Side-chain replacements in a minibinder against a Pyramidobacter porci transcriptional regulator

The target is a winged helix-turn-helix transcriptional regulator from Pyramidobacter porci, possibly one domain of the full protein.

Target sequence: MEHLVLFKALADGTRLKIVRLLLEHRRCVRALARELELSEAAVSQHLKVLREADIVIGQRRGYFMHYDVDRRTLQDLARGIGDLGAVGRACPPDERSCPNAGARCRSDFSTDDGRETKEERQ

Starting minibinder sequence: PSFTSTLSALVEAIELIIDLLEELLRYPSESDDEETRRTLRRDIRGARYFLAALRAAAAEAAA

Structure prediction before any mutation:
Amino acid sequence: MEHLVLFKALADGTRLKIVRLLLEHRRCVRALARELELSEAAVSQHLKVLREADIVIGQRRGYFMHYDVDRRTLQDLARGIGDLGAVGRACPPDERSCPNAGARCRSDFSTDDGRETKEERQ
Amino acid sequence: PSFTSTLSALVEAIELIIDLLEELLRYPSESDDEETRRTLRRDIRGARYFLAALRAAAAEAAA
Repeated sequence: MEHLVLFKALADGTRLKIVRLLLEHRRCVRALARELELSEAAVSQHLKVLREADIVIGQRRGYFMHYDVDRRTLQDLARGIGDLGAVGRACPPDERSCPNAGARCRSDFSTDDGRETKEERQ
Repeated sequence: PSFTSTLSALVEAIELIIDLLEELLRYPSESDDEETRRTLRRDIRGARYFLAALRAAAAEAAA
């Protein structure tokens, strides 16, 4: 659920460019508008979407708003997508005796079934 | 929009998002430690596996 909000906020070419620029260093709206060749109003609308998704953080100090990336949010997204790539490992996640103490998950948990099938095939 | 066109757009969006996540490694913050970088690199590797699976599914749908 939360990752869907992040995907929707990032599934836009302009918003991806904004976040990439902010990863290089923080910028104000005017700088972003200049680099993207957009109006400040258009950039502000994109930043609102990104801020509501917790992807960017705005600091209002008097007359200037400076934006930076919330790196924790992007790290959590990387974790979420990375977990989807691990699904095919067949590793049970609910172990009390920490099964990932440096050991590979036992993708061959059904070894007994595999042995029966293996003998039948041979 | 067709189902094949929609799936291709999704794959492209996810690829671009993963590319963005790799920029975290390129522009580390002052608070990045070795464990944070190692975890992030692992998570991105898993994300690349997921992307490969999506691309295979998209290719089958287009055939």

All structures and changes in binding described here are computational predictions, not measurements.

1. Glu23, in the binder's first helix, is changed to Ala. Judged against the starting design, the mutant's predicted hold on the target is neither firmer nor looser. Glu23 only grazes target Arg20 and Leu23, and Ala does the same. Removing the charge and most of the side chain has little effect, which suggests that this position lies at the edge of the interface. The starting sequence remains the working design.

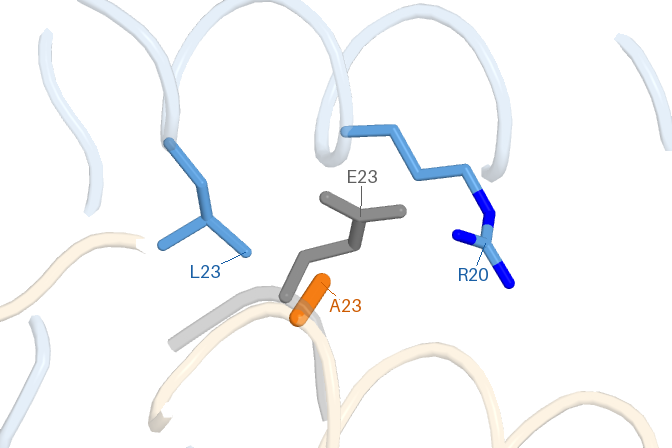
Glu23 to Ala beside target Arg20 and Leu23, with the old side chain in gray, the new one in orange and target residues in blue. Here and below, any dashes link polar atoms that lie close in one sampled model; some don't hold up in repeat predictions, and the text doesn't count them.

2. This mutant combines Leu20 to Arg in the first helix with Ser29 to Asp in the loop that follows. Its modelled engagement with the target fades sharply, and it cannot be placed on the target with confidence. In the working design, Leu20 rests against target Leu10, Leu16, Val19 and Arg20, while Ser29 lies against target Arg71. An arginine at position 20 would bring a positive charge into a largely nonpolar patch, close to another arginine. That is a plausible cause, but the effect of Asp29 cannot be separated from it. Neither replacement is kept.

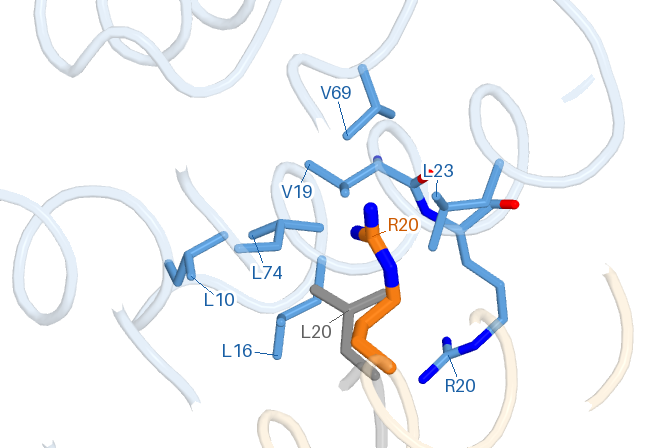
Leu20 to Arg, with the mutant laid onto the earlier design's pose, near target Leu10, Leu16, Val19 and Arg20.

3. Two neighbors in the binder's loop change together, Tyr27 to Phe and Pro28 to Asp. Predicted affinity goes down steeply, and no reliable bound arrangement emerges. Tyr27 normally lies against target Leu23 and Glu24 and forms a backbone hydrogen bond with target Arg71, a residue that Pro28 only brushes. Phe retains the ring but lacks the hydroxyl, whereas Asp removes proline's restraint on the backbone and adds a charge. A change in loop shape could account for the loss, although this mutant alone cannot assign it to either replacement. Both are discarded.

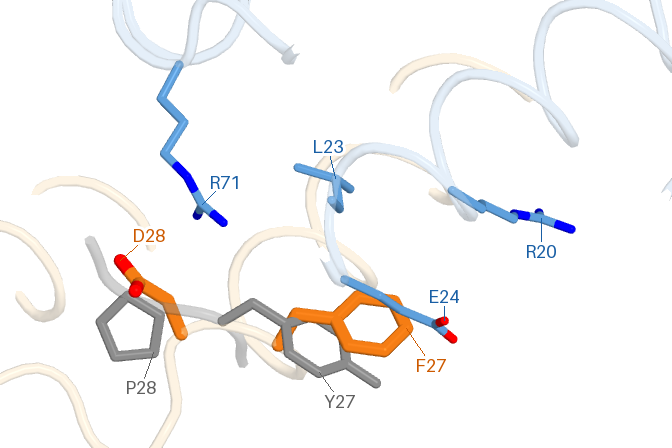
Tyr27 to Phe and Pro28 to Asp, shown with target Arg20, Leu23, Glu24 and Arg71.

4. Phe50, in the binder's second helix, is changed to Trp. The model suggests that this leaves affinity far lower than before. Phe50 contacts target Leu84, and the larger indole keeps that contact while also reaching target Ile81 and Gly85. The contacts therefore do not explain the loss. The extra bulk may be hard to accommodate so close to the target helix, and touching more residues need not mean a better fit. Phe50 stays.

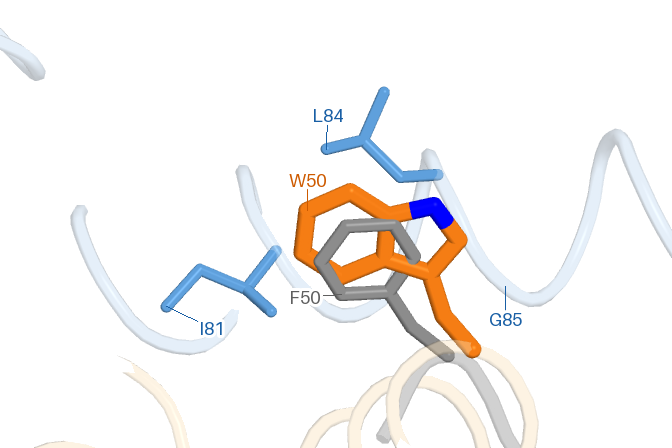
Phe50 to Trp beside target Ile81, Leu84 and Gly85.

5. Leu24 to Trp, late in the first helix, is paired with Thr36 to Ser in the second. Against the working design, the mutant's predicted hold is much looser, and its position on the target is uncertain. Leu24 sits against target Arg71 and Leu74 and makes a backbone hydrogen bond to Arg71, whereas Thr36 has only a glancing contact with target Gln75. Crowding by tryptophan seems the likelier cause, since Ser merely removes a methyl group at the margin, but neither change is tested alone. The working design is unchanged.

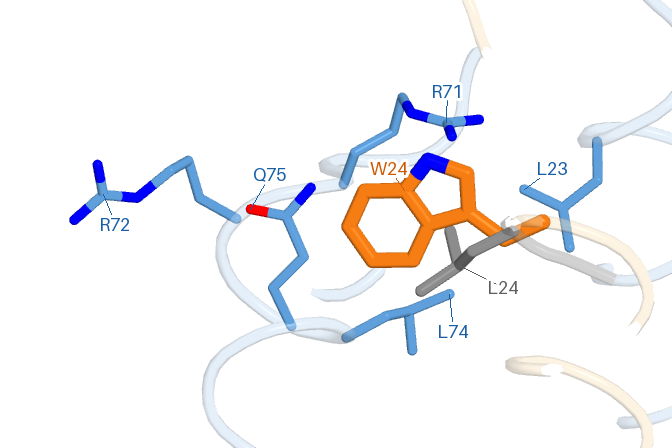
Leu24 to Trp, with the mutant laid onto the earlier design's pose, near target Leu23, Arg71, Leu74 and Gln75.

6. Leu21, in the first helix, is changed to Phe. Engagement with the target is predicted to intensify. Leu21 meets target Leu74, Leu77 and Ala78; the phenyl ring keeps Leu77 and Ala78 and reaches Ile81 in place of Leu74. Binder Leu20 now takes up target Leu74, and binder Leu24 gains target Leu23. The larger nonpolar side chain appears to suit this hydrophobic face of the target helix, with its neighbors adjusting around it. The Phe21 mutant becomes the working design.

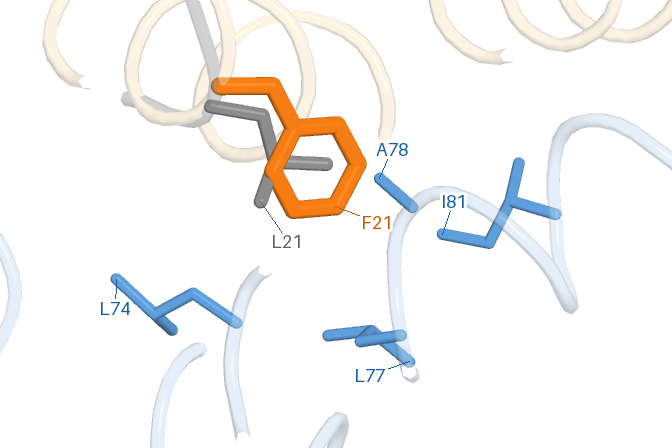
Leu21 to Phe against target Leu74, Leu77, Ala78 and Ile81.

7. Tyr27 in the binder's loop is changed to Glu. Predicted affinity goes down. In the working design, Tyr27 lies across target Leu23 and Glu24 and also hydrogen bonds to Glu24. Glu27 gives up these interactions and retains only the backbone hydrogen bond to target Arg71, while binder Leu20 loses touch with target Leu23. The likely cost is the loss of the ring's flat packing surface, perhaps compounded by placing a carboxylate near the acidic target Glu24. Tyr27 is retained.

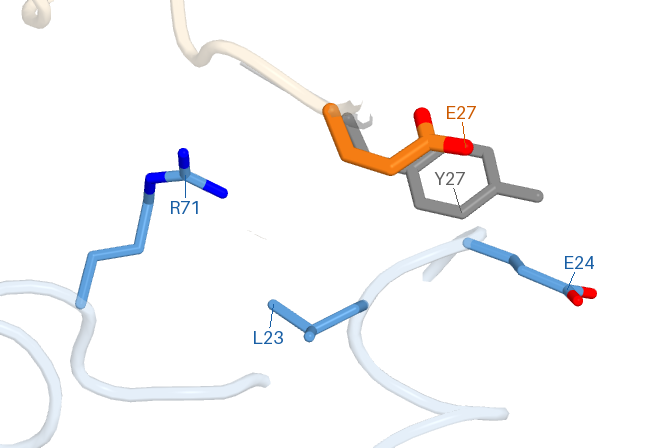
Tyr27 to Glu, shown with target Leu23, Glu24 and Arg71.

8. Phe21 is returned to Leu, and Glu23 is changed to Gly. The model suggests that the pair leaves affinity about where it was. Leu21 regains target Leu74 and gives up Ile81, while Gly23 remains just within reach of target Leu23. Binder Leu20 exchanges target Leu74 for Leu16, and binder Leu24 exchanges target Leu23 for Gln75. Undoing Phe21 might be expected to cost something, so either its advantage is modest or Gly23 compensates; the contacts do not settle which. The working design keeps Phe21 and Glu23.

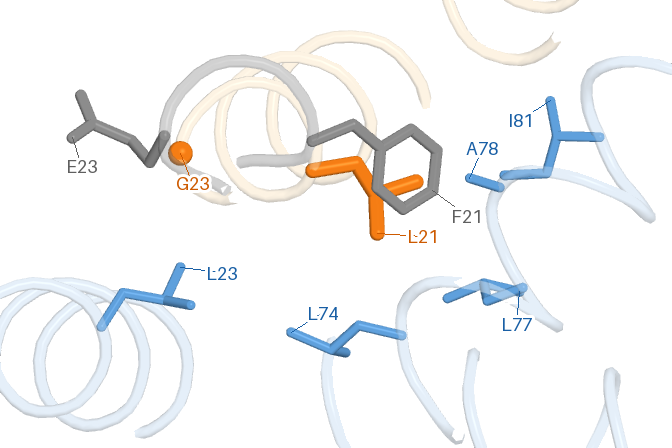
Phe21 to Leu and Glu23 to Gly, with the old binder laid onto the new pose, near target Leu23, Leu74, Leu77, Ala78 and Ile81.

9. Asp43, in the second helix, is changed to Gln. Relative to the working design, the mutant's computed hold on the target is far looser. Asp43 lies against target Ala78 and Arg79, close to the like charge of target Asp83. Gln keeps the same packing partners and removes that repulsion, and the only contact lost elsewhere is between binder Leu20 and target Leu23. These changes offer little explanation for so large a drop. One possibility is that the additional methylene makes Gln too long for the site. The replacement is not adopted.

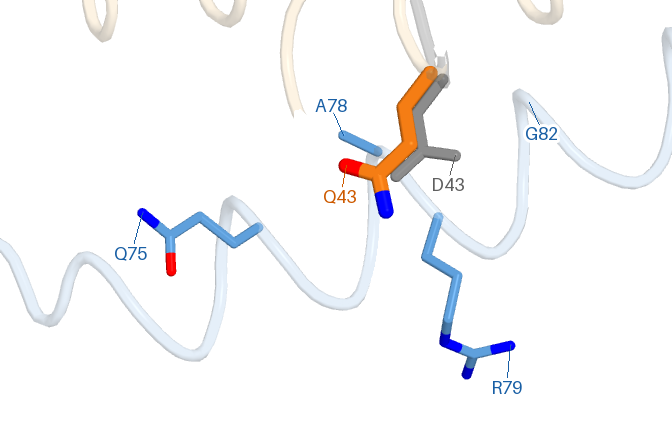
Asp43 to Gln beside target Gln75, Ala78, Arg79 and Gly82.

10. Binder Glu23 is changed to Arg. Modelled engagement with the target remains steady. Where Glu only skims the surface, Arg forms a salt bridge with target Glu24 and lies against target Arg20, bringing two positive charges close together. Binder Leu20 gains target Leu16 but loses Leu23 and Leu74. Gains and losses may cancel, although the similar results with Ala and Gly suggest more simply that little depends on this side chain. Glu23 stays in the working design.

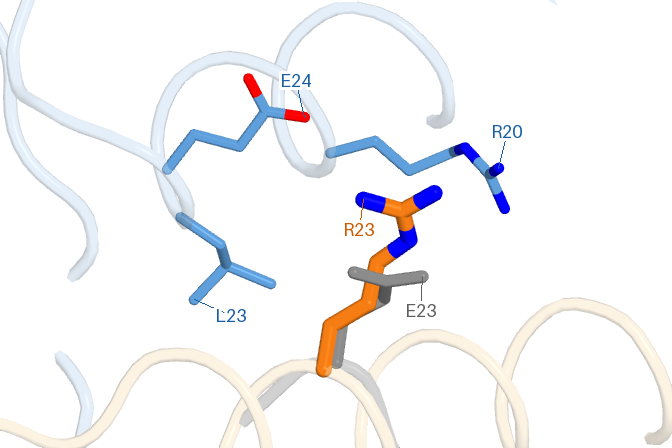
Glu23 to Arg, shown with target Arg20, Leu23 and Glu24.

11. Two residues of the first helix are replaced, Leu10 to Trp and Phe21 to Tyr. Predicted affinity falls a long way, and the model finds no dependable placement for the binder. In the working design, binder Leu10 contacts target Phe7, and Phe21 covers target Leu77, Ala78 and Ile81. Tryptophan could crowd the first site, and the tyrosine hydroxyl could lack a hydrogen-bonding partner in the second. Either or both may be responsible, and neither is carried forward.

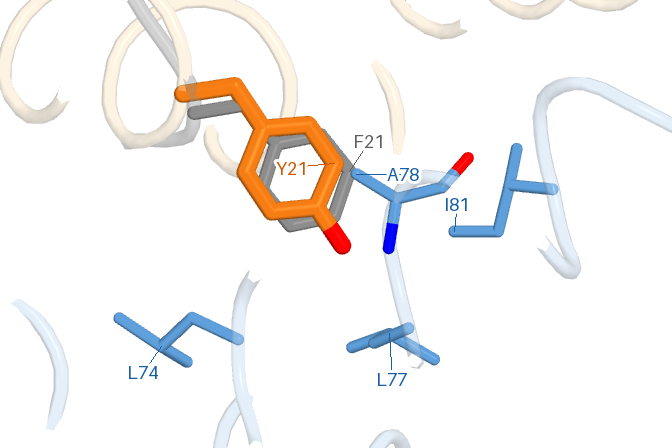
Phe21 to Tyr, with the mutant laid onto the earlier design's pose, near target Leu74, Leu77, Ala78 and Ile81.

12. Binder Phe21 is changed to Thr. The model suggests that this leaves affinity much lower than before. The short side chain reaches only target Ala78, and the binder settles in a different position. Its Ile14 and Ile17 move onto target Ile81 and Leu77, respectively, which the ring had covered. In the process, Ile17 loses target Leu10, and binder Leu20 loses target Val19 and Arg20. Position 21 thus appears to need a sizeable nonpolar group, such as Leu or Phe, to keep the first helix seated. Phe21 is retained.

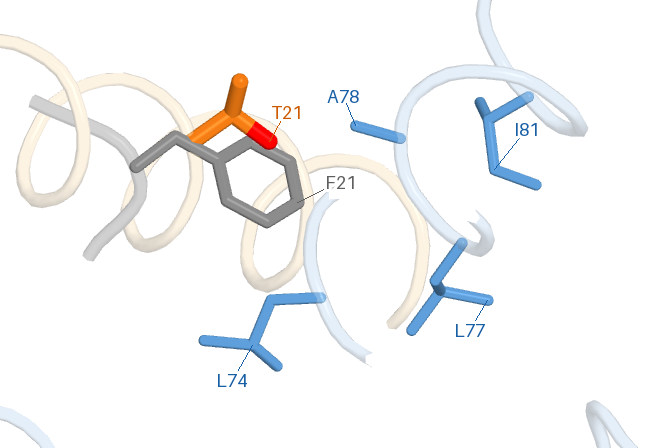
Phe21 to Thr beside target Leu74, Leu77, Ala78 and Ile81.

13. Pro28 to Arg in the loop is combined with Asp43 to Leu in the second helix. Compared with the working design, the predicted hold is far looser, with no well-defined complex. Arg28 would remove the proline's rigidity and put a positive charge near target Arg71, which Pro28 lightly touches. Leu43 would set a bulkier, nonpolar group against target Ala78 and Arg79, where Asp now sits. Both positions have featured in earlier losses, and their contributions here cannot be separated. The working design stands.

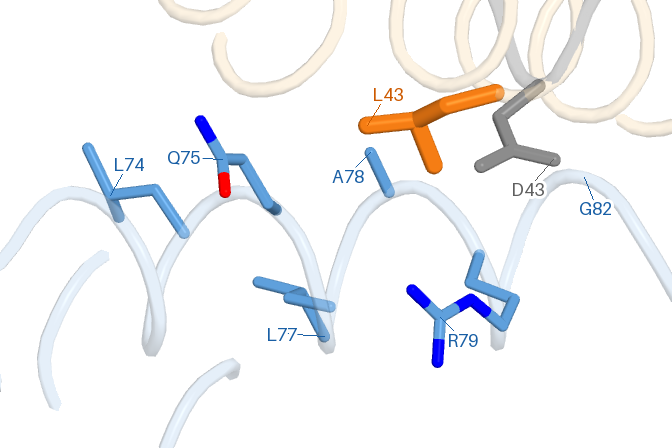
Asp43 to Leu, with the mutant laid onto the earlier design's pose, near target Gln75, Ala78, Arg79 and Gly82.

14. Ala13 to Asp in the first helix is combined with Asp43 to Asn in the second. Engagement with the target is expected to intensify. Asp13 keeps the contact that Ala made with target Phe7 and extends to target Ala11. Asn43 still lies against target Ala78 and Arg79, but no longer presents a negative charge to target Asp83. Binder Asp32 gains a hydrogen bond to target Gln75, while binder Leu20 loses target Leu23. Unlike Gln, Asn removes the charge without lengthening the side chain, which may explain the contrast with mutant 9, but the gain could equally come from Asp13. Both replacements enter the working design.

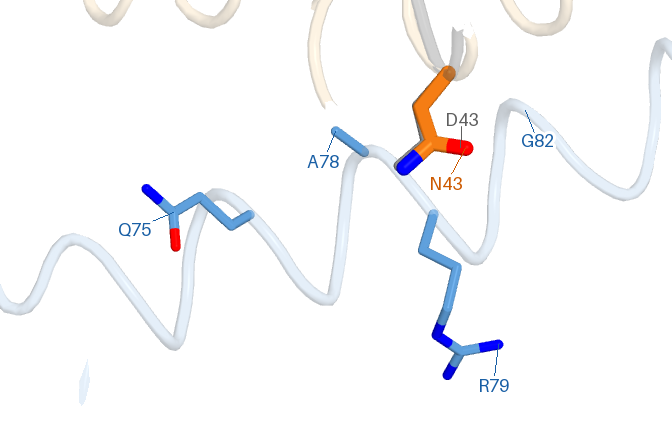
Asp43 to Asn, with the old binder laid onto the new pose, near target Gln75, Ala78, Arg79 and Gly82.

15. Ser29 in the binder's loop is changed to Leu. Predicted affinity goes down. Ser29 sits closely against target Arg71, whereas Leu makes only marginal contact with Arg71 and Gln75. Nearby, binder Asp32 loses both its salt bridge with Arg71 and its hydrogen bond to Gln75, although binder Leu20 recovers target Leu23. The larger, nonpolar side chain probably disturbs the way the loop presents Asp32 to these polar partners. Ser29 is kept.

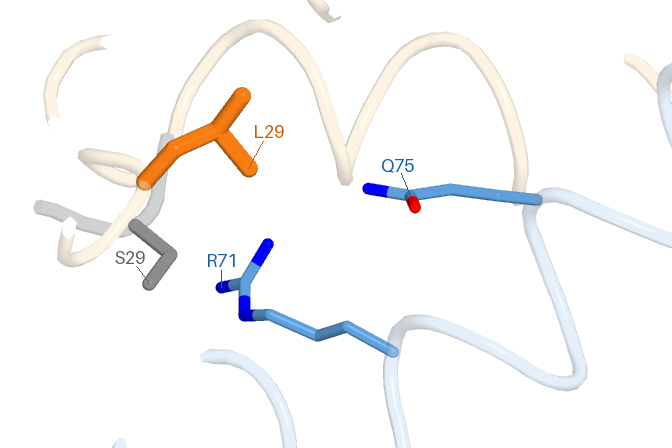
Ser29 to Leu beside target Arg71 and Gln75.

16. Adjacent residues of the second helix are replaced, Arg45 to Trp and Gly46 to Asn. The model suggests that affinity stays about where it was. Arg45 has no consistent contact with the target, and Gly46 only skirts target Ile81, Gly82 and Gly85. In the mutant, Trp45 reaches target Arg89 and Pro92, while Asn46 rests against Gly82 and hydrogen bonds to Arg89. The binder also moves on the target. The new contacts lie mainly on a target loop and may add little, or the movement may offset them. Neither replacement is adopted.

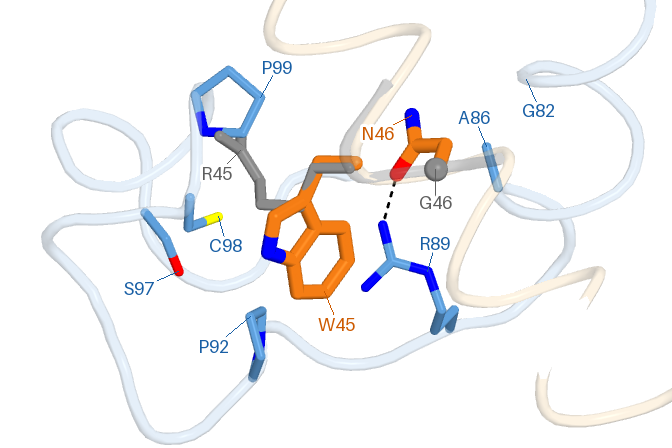
Arg45 to Trp and Gly46 to Asn, shown with target Gly82, Arg89 and Pro92.

17. Binder Tyr27 is changed to Phe, this time on its own. Judged against the working design, the mutant's predicted hold is neither firmer nor looser. Phe reproduces the contacts with target Leu23 and Glu24 and the backbone hydrogen bond to target Arg71. Taken with the Glu27 result, this suggests that the ring matters more than the hydroxyl. It also points to Pro28 to Asp as the likelier source of the loss in mutant 3, although the surrounding sequence has since changed. Tyr27 remains.

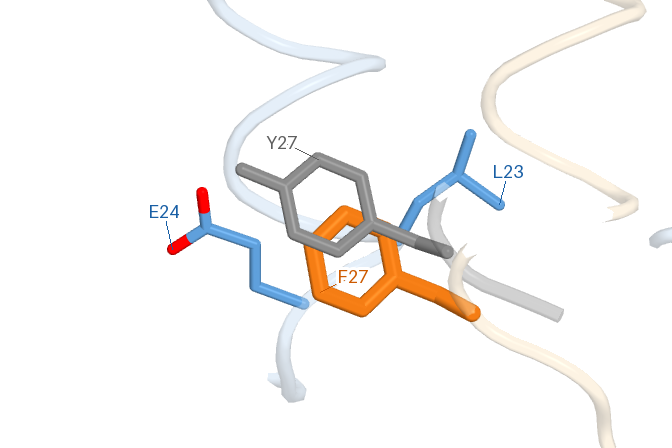
Tyr27 to Phe beside target Leu23 and Glu24.

The best design overall is mutant 14, which differs from the start by Ala13 to Asp, Leu21 to Phe and Asp43 to Asn. It is predicted to bind far better than the starting design, and its interface is modelled with confidence.

Final minibinder sequence: PSFTSTLSALVEDIELIIDLFEELLRYPSESDDEETRRTLRRNIRGARYFLAALRAAAAEAAA

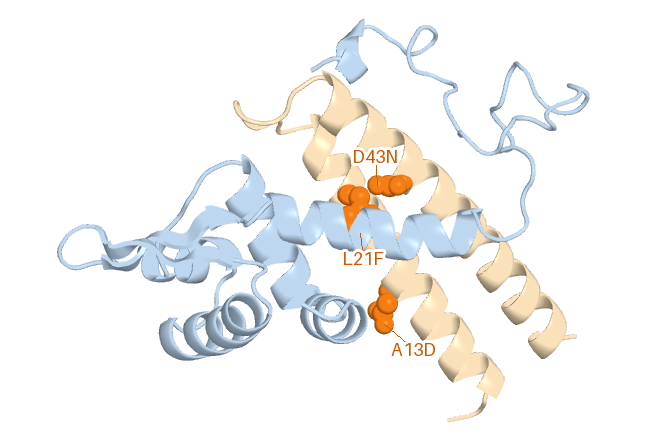
The whole final complex, with the target in pale blue, the binder in pale orange and the side chains that differ from the start as orange spheres.

For this target, the predictions favor a binder whose first helix presents a continuous nonpolar face. Binder Leu10, Ile14 and Ile17 gather around target Phe7, binder Leu20 lies against target Leu10, Val19, Arg20 and Leu74, and binder Leu24 meets target Leu23, Arg71 and Leu74. Position 21 favors a large nonpolar side chain over target Leu77, Ala78 and Ile81: Phe is preferred, Leu is close, and Thr fares much worse. From the second helix, binder Ala47 and Phe50 cover target Ile81 and Leu84, with Phe strongly favored over Trp at position 50.

Around this core, the models favor an aromatic ring at binder position 27 and a small residue, Ser, at 29, leaving Asp32 free to engage target Arg71 and Gln75. Position 43 appears to suit a short polar side chain, with Asn favored in combination with Asp13. Position 23 tolerates varied chemistry, and added contacts from 45 and 46 bring no predicted gain. The single replacements to avoid are Thr21, Glu27, Leu29, Gln43 and Trp50. Arg20, Tyr21, Leu43, Trp at 10 or 24, and loss of Pro28 also warrant caution, although each is disfavored only as part of a pair.